Reshaping a nanobody against NifT

A tyrosine on one strand of the nitrogen fixation protein NifT is the only aromatic residue in the site addressed here. Around it lie small hydrophobic side chains, two arginines and two acids. Every structure and outcome below is a computer prediction, and none was measured at the bench.

The target: MPEVILRRNAQGTLLCYVAKRDLEAAVVAMEHDAEDRWGGTLSLANGERFFIEPRSSRPALPVTLRANKV

The starting nanobody: QVQLVESGGGLVQAGDSLRLACAASGITLNISRMGWFRQAPGKEREYIARIRWITGIAYYADSVKGRYTISRDNAKNTAYLQMNSLKPEDTANYYCAALDIFSAKTSADEFDYWGQGTQVTVSS

Here is the predicted structure of the unmutated complex.
């Protein structure tokens, strides 16, 4: 099952780790990135997109989430 | 302009150790991972090791497992390859490689930038 790990680096960039490919890539867009709604479609710098279930608040990072490639 | 510069190569005897360094420089390299490869004369380039930049988690080719250790220093944008118990068959030009977090690459063995190489020669 696809899982991703989201975290921020020292410069504050949101990174998405795709373990199957040992790939850490910048998240360049997120559908919902608000205090009261976070998640949805993530867009990575390499052009890939993943869906994570939206939630009502931002999680603490790092976080492991189920993500479906879209 | 991203540059990778390898150093620490040389001539050593079988059983010796060497430590290679790969310094990344340029305006801003946002490193996703770094790796080491080698190429002996007349052979194809061989993957050796890679390190996930933010966590320091390392992976190794079977040919060097147990003898080589990859590490990194985030503050210096430098990766290291500690090579122990060297054998004449380890003689090769050693290249470092780096992947940027903004790369278009999608696979574990792909990299954006490559160094010029540093020669390691192991005599018997």
């Amino acid at each position: 099952m696809p899982e991703v790990i989201l975290r921020r680096n020292a410069q504050g960039t949101l990174l998405c780790y795709v373990a199957k490919r040992d790939l850490e890539a910048a998240v360049v867009a997120m559908e919902h990135d608000a205090e009261d709604r976070w998640g949805g479609t993530l867009s990575l710098a390499n052009g890939e997109r993943f869906f994570i279930e939206p939630r009502s608040s931002r999680p603490a990072l790092p976080v492991t989430l189920r993500a479906n490639k879209v | 302009q991203v540059q990778l510069v390898e150093s620490g190569g040389g001539l050593v005897q079988a059983g010796d150790s060497l430590r290679l360094a790969c310094a990344a420089s340029g305006i801003t390299l946002n490193i996703s991972r770094m790796g080491w490869f080698r190429q002996a004369p007349g052979k194809e380039r061989e993957y050796i090791a890679r390190i996930r930049w933010i966590t320091g988690i390392a992976y190794y080719a079977d040919s060097v497992k147990g003898r080589y250790t990859i590490s990194r220093d985030n503050a210096k944008n430098t990766a290291y390859l500690q090579m122990n118990s060297l054998k004449p068959e380890d003689t090769a030009n050693y290249y470092c490689a780096a992947l940027d977090i903004f790369s278009a690459k999608t696979s574990a063995d792909e990299f954006d930038y490559w160094g010029q190489g540093t020669q390691v020669t192991v005599s018997s």

Numbering is sequential along each chain and follows no antibody scheme. At the start, the binder's CDR1 met the target's Glu24, its CDR2 reached Tyr17 and the acids Asp22 and Glu24, and its CDR3 made backbone hydrogen bonds to Arg21, Ala26 and Asn46. Each mutant carried binder swaps made on the best design so far and was compared with it.

The first mutant had serine in place of Asn30, threonine in place of Ser32 and tryptophan in place of Arg50. The modelled interaction became much weaker, with no reliable pose. Arg50 had formed a salt bridge with the target's Asp22, which tryptophan cannot do, though the other swaps may have contributed.

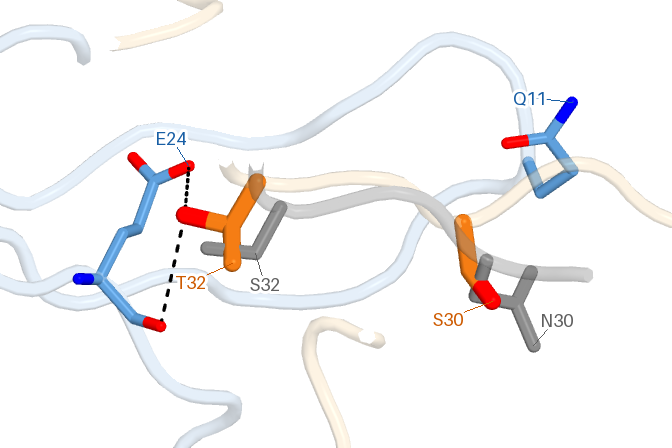
Thr32 and Ser30 near the target's Gln11 and Glu24, with old side chains gray, new ones orange and target residues blue. Throughout, dashed lines are the polar contacts of just the one model drawn; the discussion ignores those that don't recur across predictions.

Histidine in place of Arg50 and serine in place of Arg52 also weakened the modelled interaction greatly, leaving the pose uncertain. These arginines had paired with the target's Asp22 and Glu24, and losing both salt bridges together was plausibly too costly.

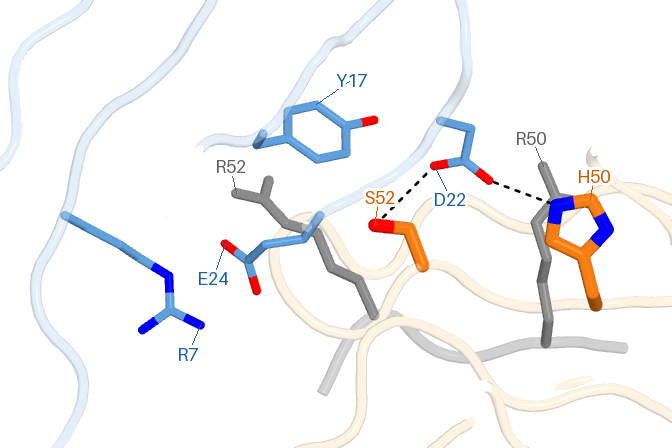
Ser52 and His50 with the target's Arg7, Tyr17, Asp22 and Glu24.

With lysine in place of Thr55, valine in place of Ile101 and leucine in place of Ser107, the modelled interaction was far weaker. No dependable pose emerged. Thr55 had grazed the target's Arg7, so lysine may have brought like charges together.

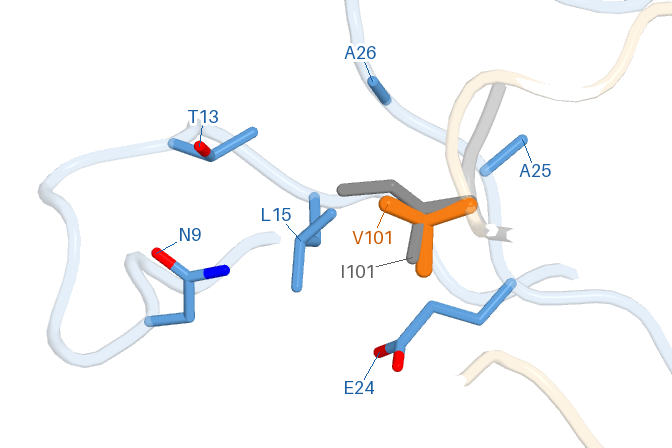
Valine at 101 near the target's Leu15, Ala25 and Ala26.

Threonine in place of Ser32, leucine in place of Arg52 and tyrosine in place of Phe102 gave a weaker modelled interaction. Thr32 and Tyr102 kept their predecessors' contacts. Leu52 still rested on the target's Tyr17 but gave up the Glu24 salt bridge with no polar replacement, and contacts with Asn9 and Asn46 lapsed elsewhere.

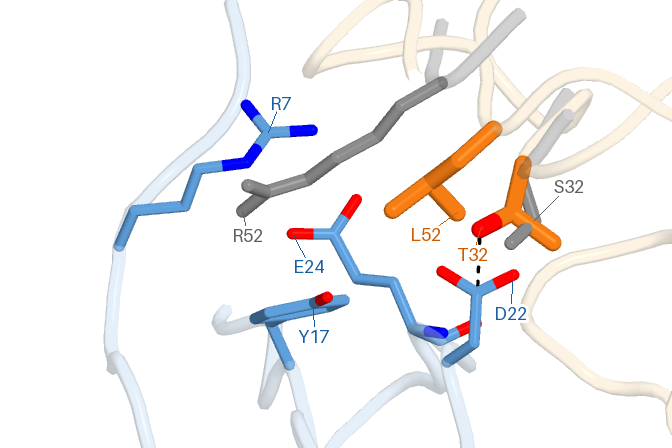
Leu52 and Thr32 with the target's Arg7, Tyr17, Asp22 and Glu24.

Asparagine in place of Tyr59 and aspartate in place of Ser103 left the modelled interaction much weaker and the placement unresolved. Tyr59 had lain against the target's Asp22, perhaps beyond an asparagine's reach; Ser103 had hardly been involved.

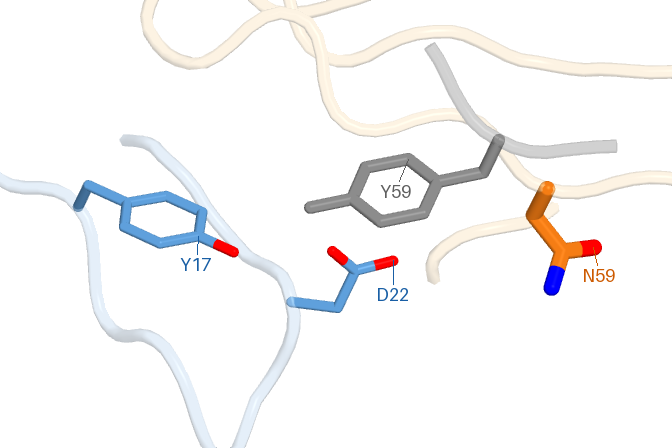
Asparagine at 59 with the target's Tyr17 and Asp22.

Serine in place of Arg52, valine in place of Ile101 and threonine in place of Ala104 made the modelled interaction stronger, and this became the best design so far. Ser52 hydrogen-bonded to the target's Asp22, trading away the Glu24 salt bridge but also removing a positive charge beside Arg7. The binder's Ile54 and Thr55 now settled onto Tyr17. Val101 kept the backbone bond to Ala26 and lay against Leu15 and Ala25, while Thr104 stayed peripheral. Ser52 and Val101 had each appeared in a much weaker mutant, so the accompanying swaps evidently mattered.

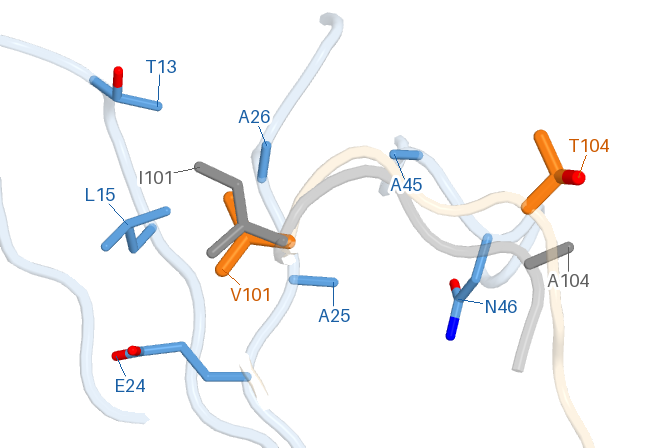
Val101 and Thr104 near the target's Leu15, Ala25, Ala26, Ala45 and Asn46.

The modelled interaction weakened sharply with methionine in place of Val101, proline in place of Phe102 and asparagine in place of Lys105. No pose could be trusted. Proline removed a ring that had covered the target's Thr13 and Ala26, and may have distorted the neighbouring backbone bond.

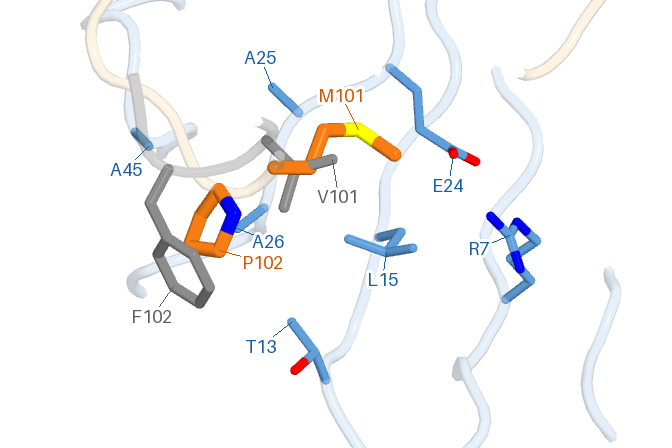
Met101 and Pro102, laid onto the earlier pose, near the target's Thr13, Leu15 and Ala26.

Serine in place of Asn30, phenylalanine in place of Ile54 and isoleucine in place of Thr55 strengthened the modelled interaction, and all three were kept. Where Ile54 had packed only against the target's Tyr17, the ring spanned Ile5, Arg7, Tyr17 and Glu24. A flat aromatic face suits both a tyrosine and the aliphatic stems of charged residues. Ile55 held onto Tyr17 but lost threonine's bond to Asp22, and Ser30 gained hydrogen bonds to Asn9 and Gln11, so the credit cannot be assigned to one swap.

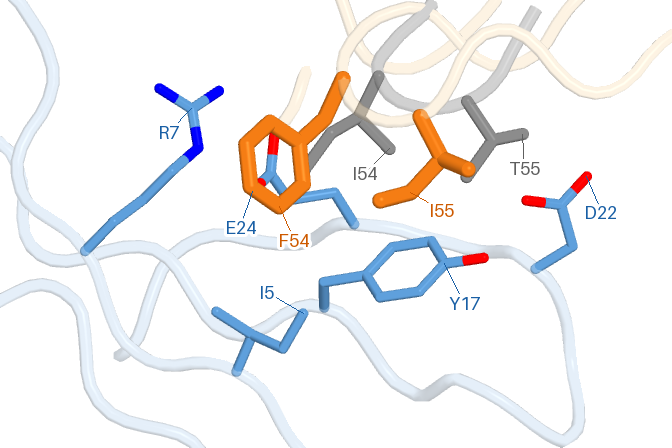
Phe54 and Ile55 with the target's Ile5, Arg7, Tyr17, Asp22 and Glu24.

Next came tyrosine in place of Arg33, tryptophan in place of Phe54 and tryptophan in place of Val101. The modelled interaction was far weaker and had no settled pose. Three bulky rings may have overcrowded the interface, and Arg33 had been bonded to the backbone of the target's Asp22.

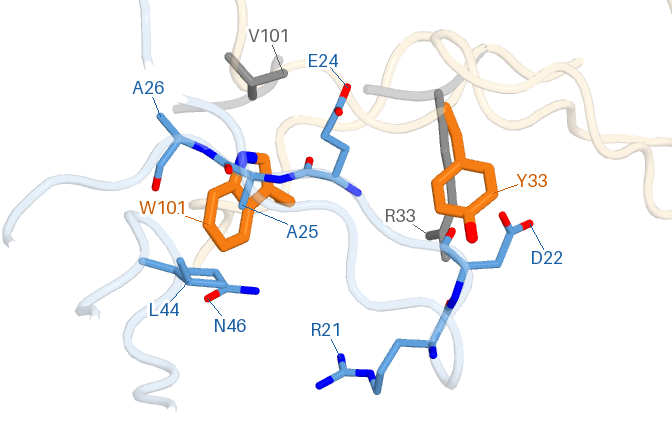
Trp101 and Tyr33, laid onto the earlier pose, near the target's Asp22, Glu24, Ala25 and Ala26.

Isoleucine in place of Phe54, with serine in place of Phe102, produced a much weaker modelled interaction. Ile54 no longer reached the target's Ile5, and Ser102 abandoned Thr13 and Ala26. Two patches of packing shrank at once.

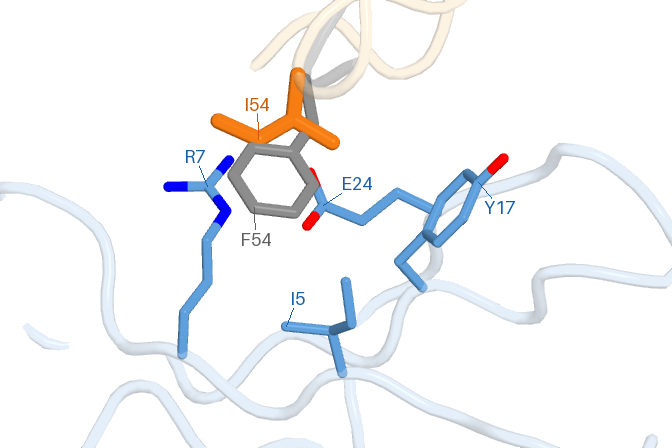
Isoleucine at 54 with the target's Ile5, Arg7, Tyr17 and Glu24.

Leucine in place of both Phe54 and Phe102 likewise weakened the modelled interaction a great deal. Again the target's Ile5 was out of reach, and Leu102 merely brushed Ala26 and Ala45. Hydrophobicity alone apparently could not replace the pair of rings.

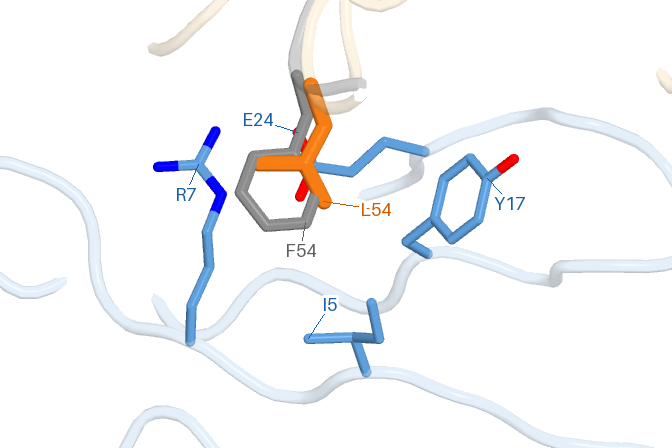
Leucine at 54 with the target's Ile5, Arg7, Tyr17 and Glu24.

For histidine in place of Ser52, leucine in place of Phe54 and leucine in place of Thr106, the modelled interaction was much weaker, without a credible pose. All three sites had been engaged: Ser52 with the target's Asp22, Phe54 around Tyr17, and Thr106 with Arg21 and Asn46.

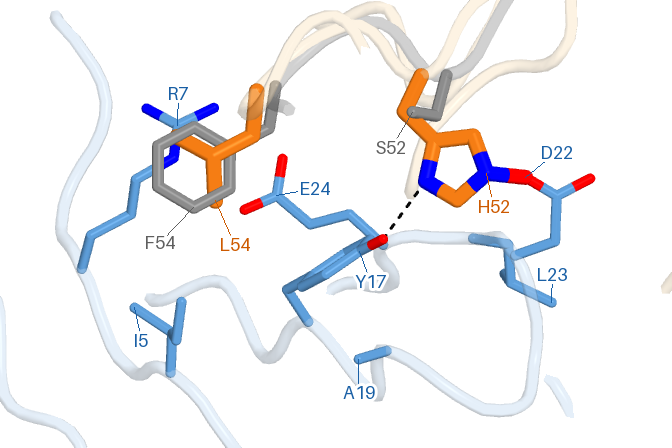
Leu54 and His52 near the target's Ile5, Tyr17, Asp22 and Glu24.

Aspartate in place of Leu29 and tyrosine in place of Asp109 yielded a stronger modelled interaction and a new best design so far. Leu29 had lacked a steady partner, whereas Asp29 nestled against the target's Asn9 and made a backbone hydrogen bond to it, as Ser30's bond there lapsed. The binder's Tyr59 gained a hydrogen bond and packing with Asp22, and Val101 closed onto Ala26. Tyr109 made no lasting contact, so any contribution was presumably indirect.

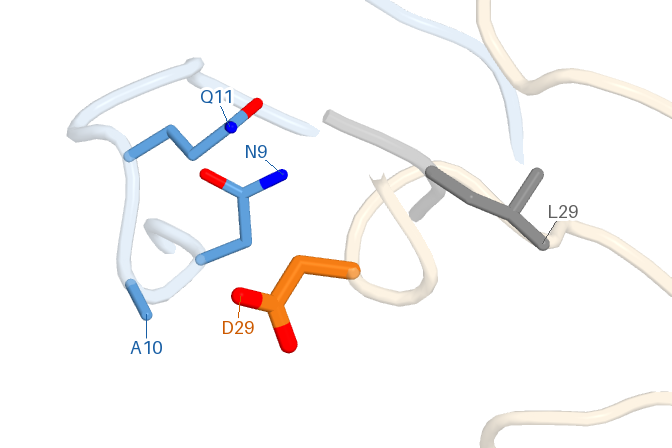
Aspartate at 29 beside the target's Asn9, Ala10 and Gln11, with the old binder laid onto the new pose.

Phenylalanine in place of Asp29, alanine in place of Ser52 and glycine in place of Ser107 made the modelled interaction weaker. Phe29 let go of the target's Asn9, and Ala52 had no hydroxyl to offer Asp22, which also lost its bond from the binder's Tyr59. A restored salt bridge from the binder's Arg50 seemingly did not compensate.

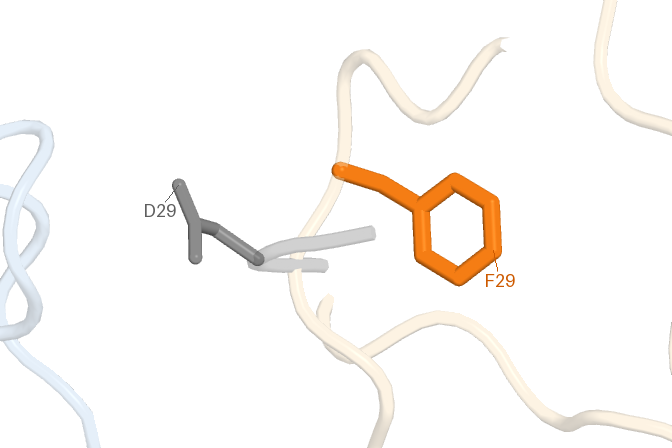
Phenylalanine at 29, with the old binder laid onto the new pose and no target residue close enough to draw.

Lysine in place of Ser32 and glutamine in place of Tyr59 brought a large weakening of the modelled interaction, and no convincing pose. Ser32 had bonded to the backbone of the target's Glu24, probably too close a fit for lysine, and Tyr59 had held Asp22.

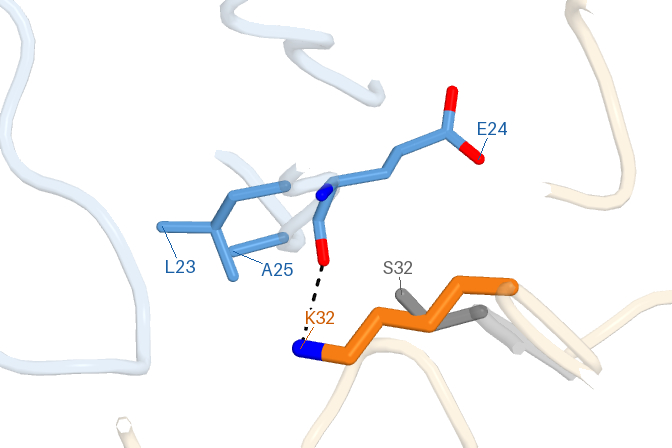
Lysine at 32 near the target's Leu23, Glu24 and Ala25.

With leucine in place of Ile27 and arginine in place of Leu99, the modelled interaction got far weaker. Leu27 had no steady target contact. Arg99 did pack against the target's Leu23, but the binder's Ser32 and Tyr59 lost their hydrogen bonds to Glu24 and Asp22. A long charged chain beside a leucine may have disturbed the fit.

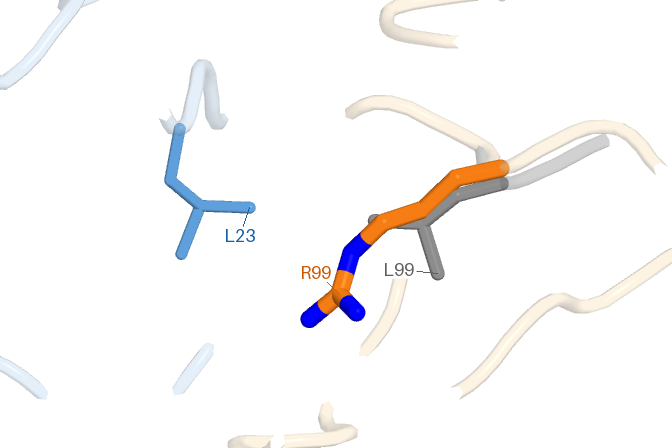
Arginine at 99 beside the target's Leu23.

A much weaker modelled interaction followed serine in place of Arg33, proline in place of Ser52 and leucine in place of Phe102. Arg33 had by then been marginal, but Pro52 could not bond to the target's Asp22, and Leu102 again scarcely met Ala26. The binder's Phe54, though unchanged, slipped off Tyr17 and Glu24.

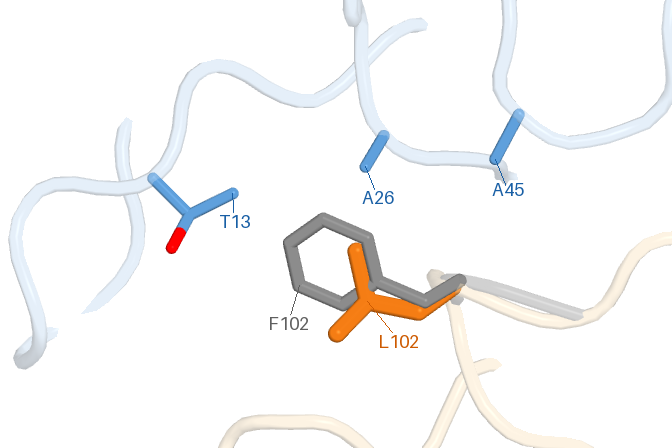
Leucine at 102 with the target's Thr13, Ala26 and Ala45.

Isoleucine in place of Arg33 and methionine in place of Phe54 weakened the modelled interaction markedly. Ile33 gained packing on the target's Leu23, and Met54 retained Ile5, Arg7 and Tyr17 but missed Glu24. The binder's Tyr59 lost its bond to Asp22, and Val101 its packing on Ala26. These modest changes hardly explain so large a drop.

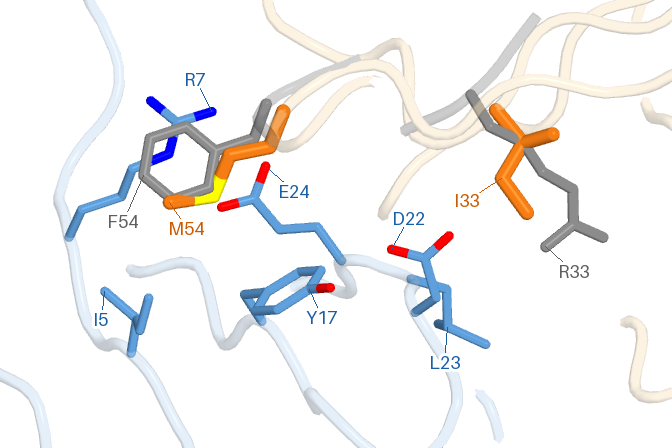
Met54 and Ile33 near the target's Ile5, Arg7, Tyr17, Leu23 and Glu24.

Serine in place of Asp29, tyrosine in place of Ser30 and glutamine in place of Phe54 left the modelled interaction weaker. Ser29 preserved both contacts with the target's Asn9, so those did not require a charge, and Tyr30 leaned on Gln11. Gln54 hydrogen-bonded to Arg7 but surrendered Ile5, Tyr17 and Glu24, probably a poor exchange.

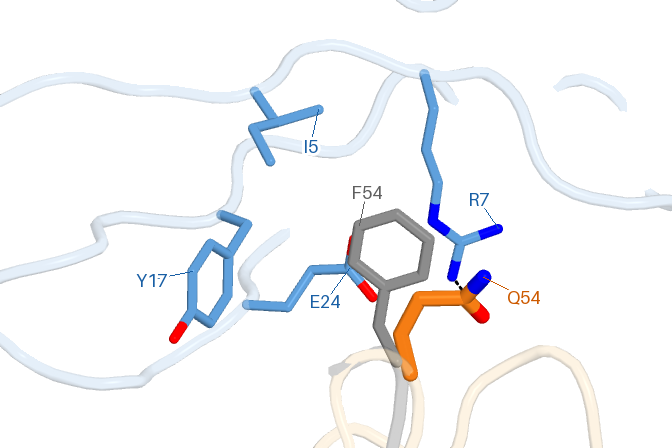
Glutamine at 54 with the target's Ile5, Arg7, Tyr17 and Glu24.

The best design overall was the mutant that introduced Asp29 and Tyr109, on top of Ser30, Ser52, Phe54, Ile55, Val101 and Thr104. Its modelled interaction was far stronger than the starting one, and its interface was predicted with confidence.

Its sequence: QVQLVESGGGLVQAGDSLRLACAASGITDSISRMGWFRQAPGKEREYIARISWFIGIAYYADSVKGRYTISRDNAKNTAYLQMNSLKPEDTANYYCAALDVFSTKTSAYEFDYWGQGTQVTVSS

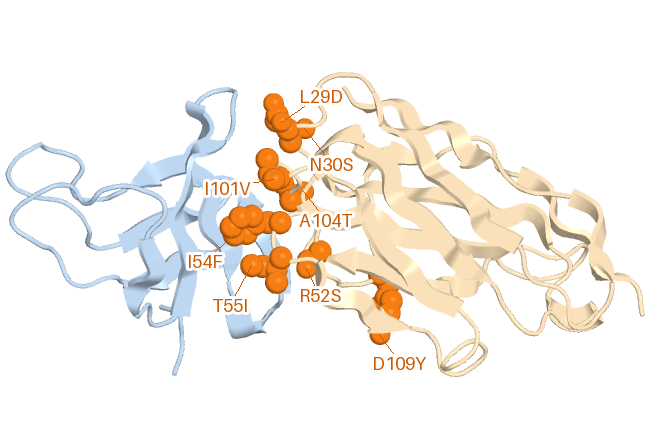
The final complex, with the target pale blue, the binder pale orange and side chains that differ from the start as orange spheres.

Since the swaps always came in groups, preferences at single positions remain inferences. The predictions favor phenylalanine at binder position 54, spread over the target's Ile5, Arg7, Tyr17 and Glu24, with isoleucine at 55 also on Tyr17. In CDR3 they favor a compact hydrophobic residue at 101, against Leu15, Ala25 and Ala26, and phenylalanine at 102 over Thr13 and Ala26. The target's Asp22 was well served by hydroxyls from Ser52 and Tyr59, with packing from Ile57. Hydrogen bonds involving backbone completed the interface, from a small polar residue at 29 to the target's Asn9, Ser32 to Glu24, Val101 to Ala26 and Thr106 to Arg21. The predictions argue against giving up the rings at binder positions 54, 59 and 102, adding bulk at 101, putting long positive side chains at 32, 55 or 99, or leaving position 52 without a polar partner on the target.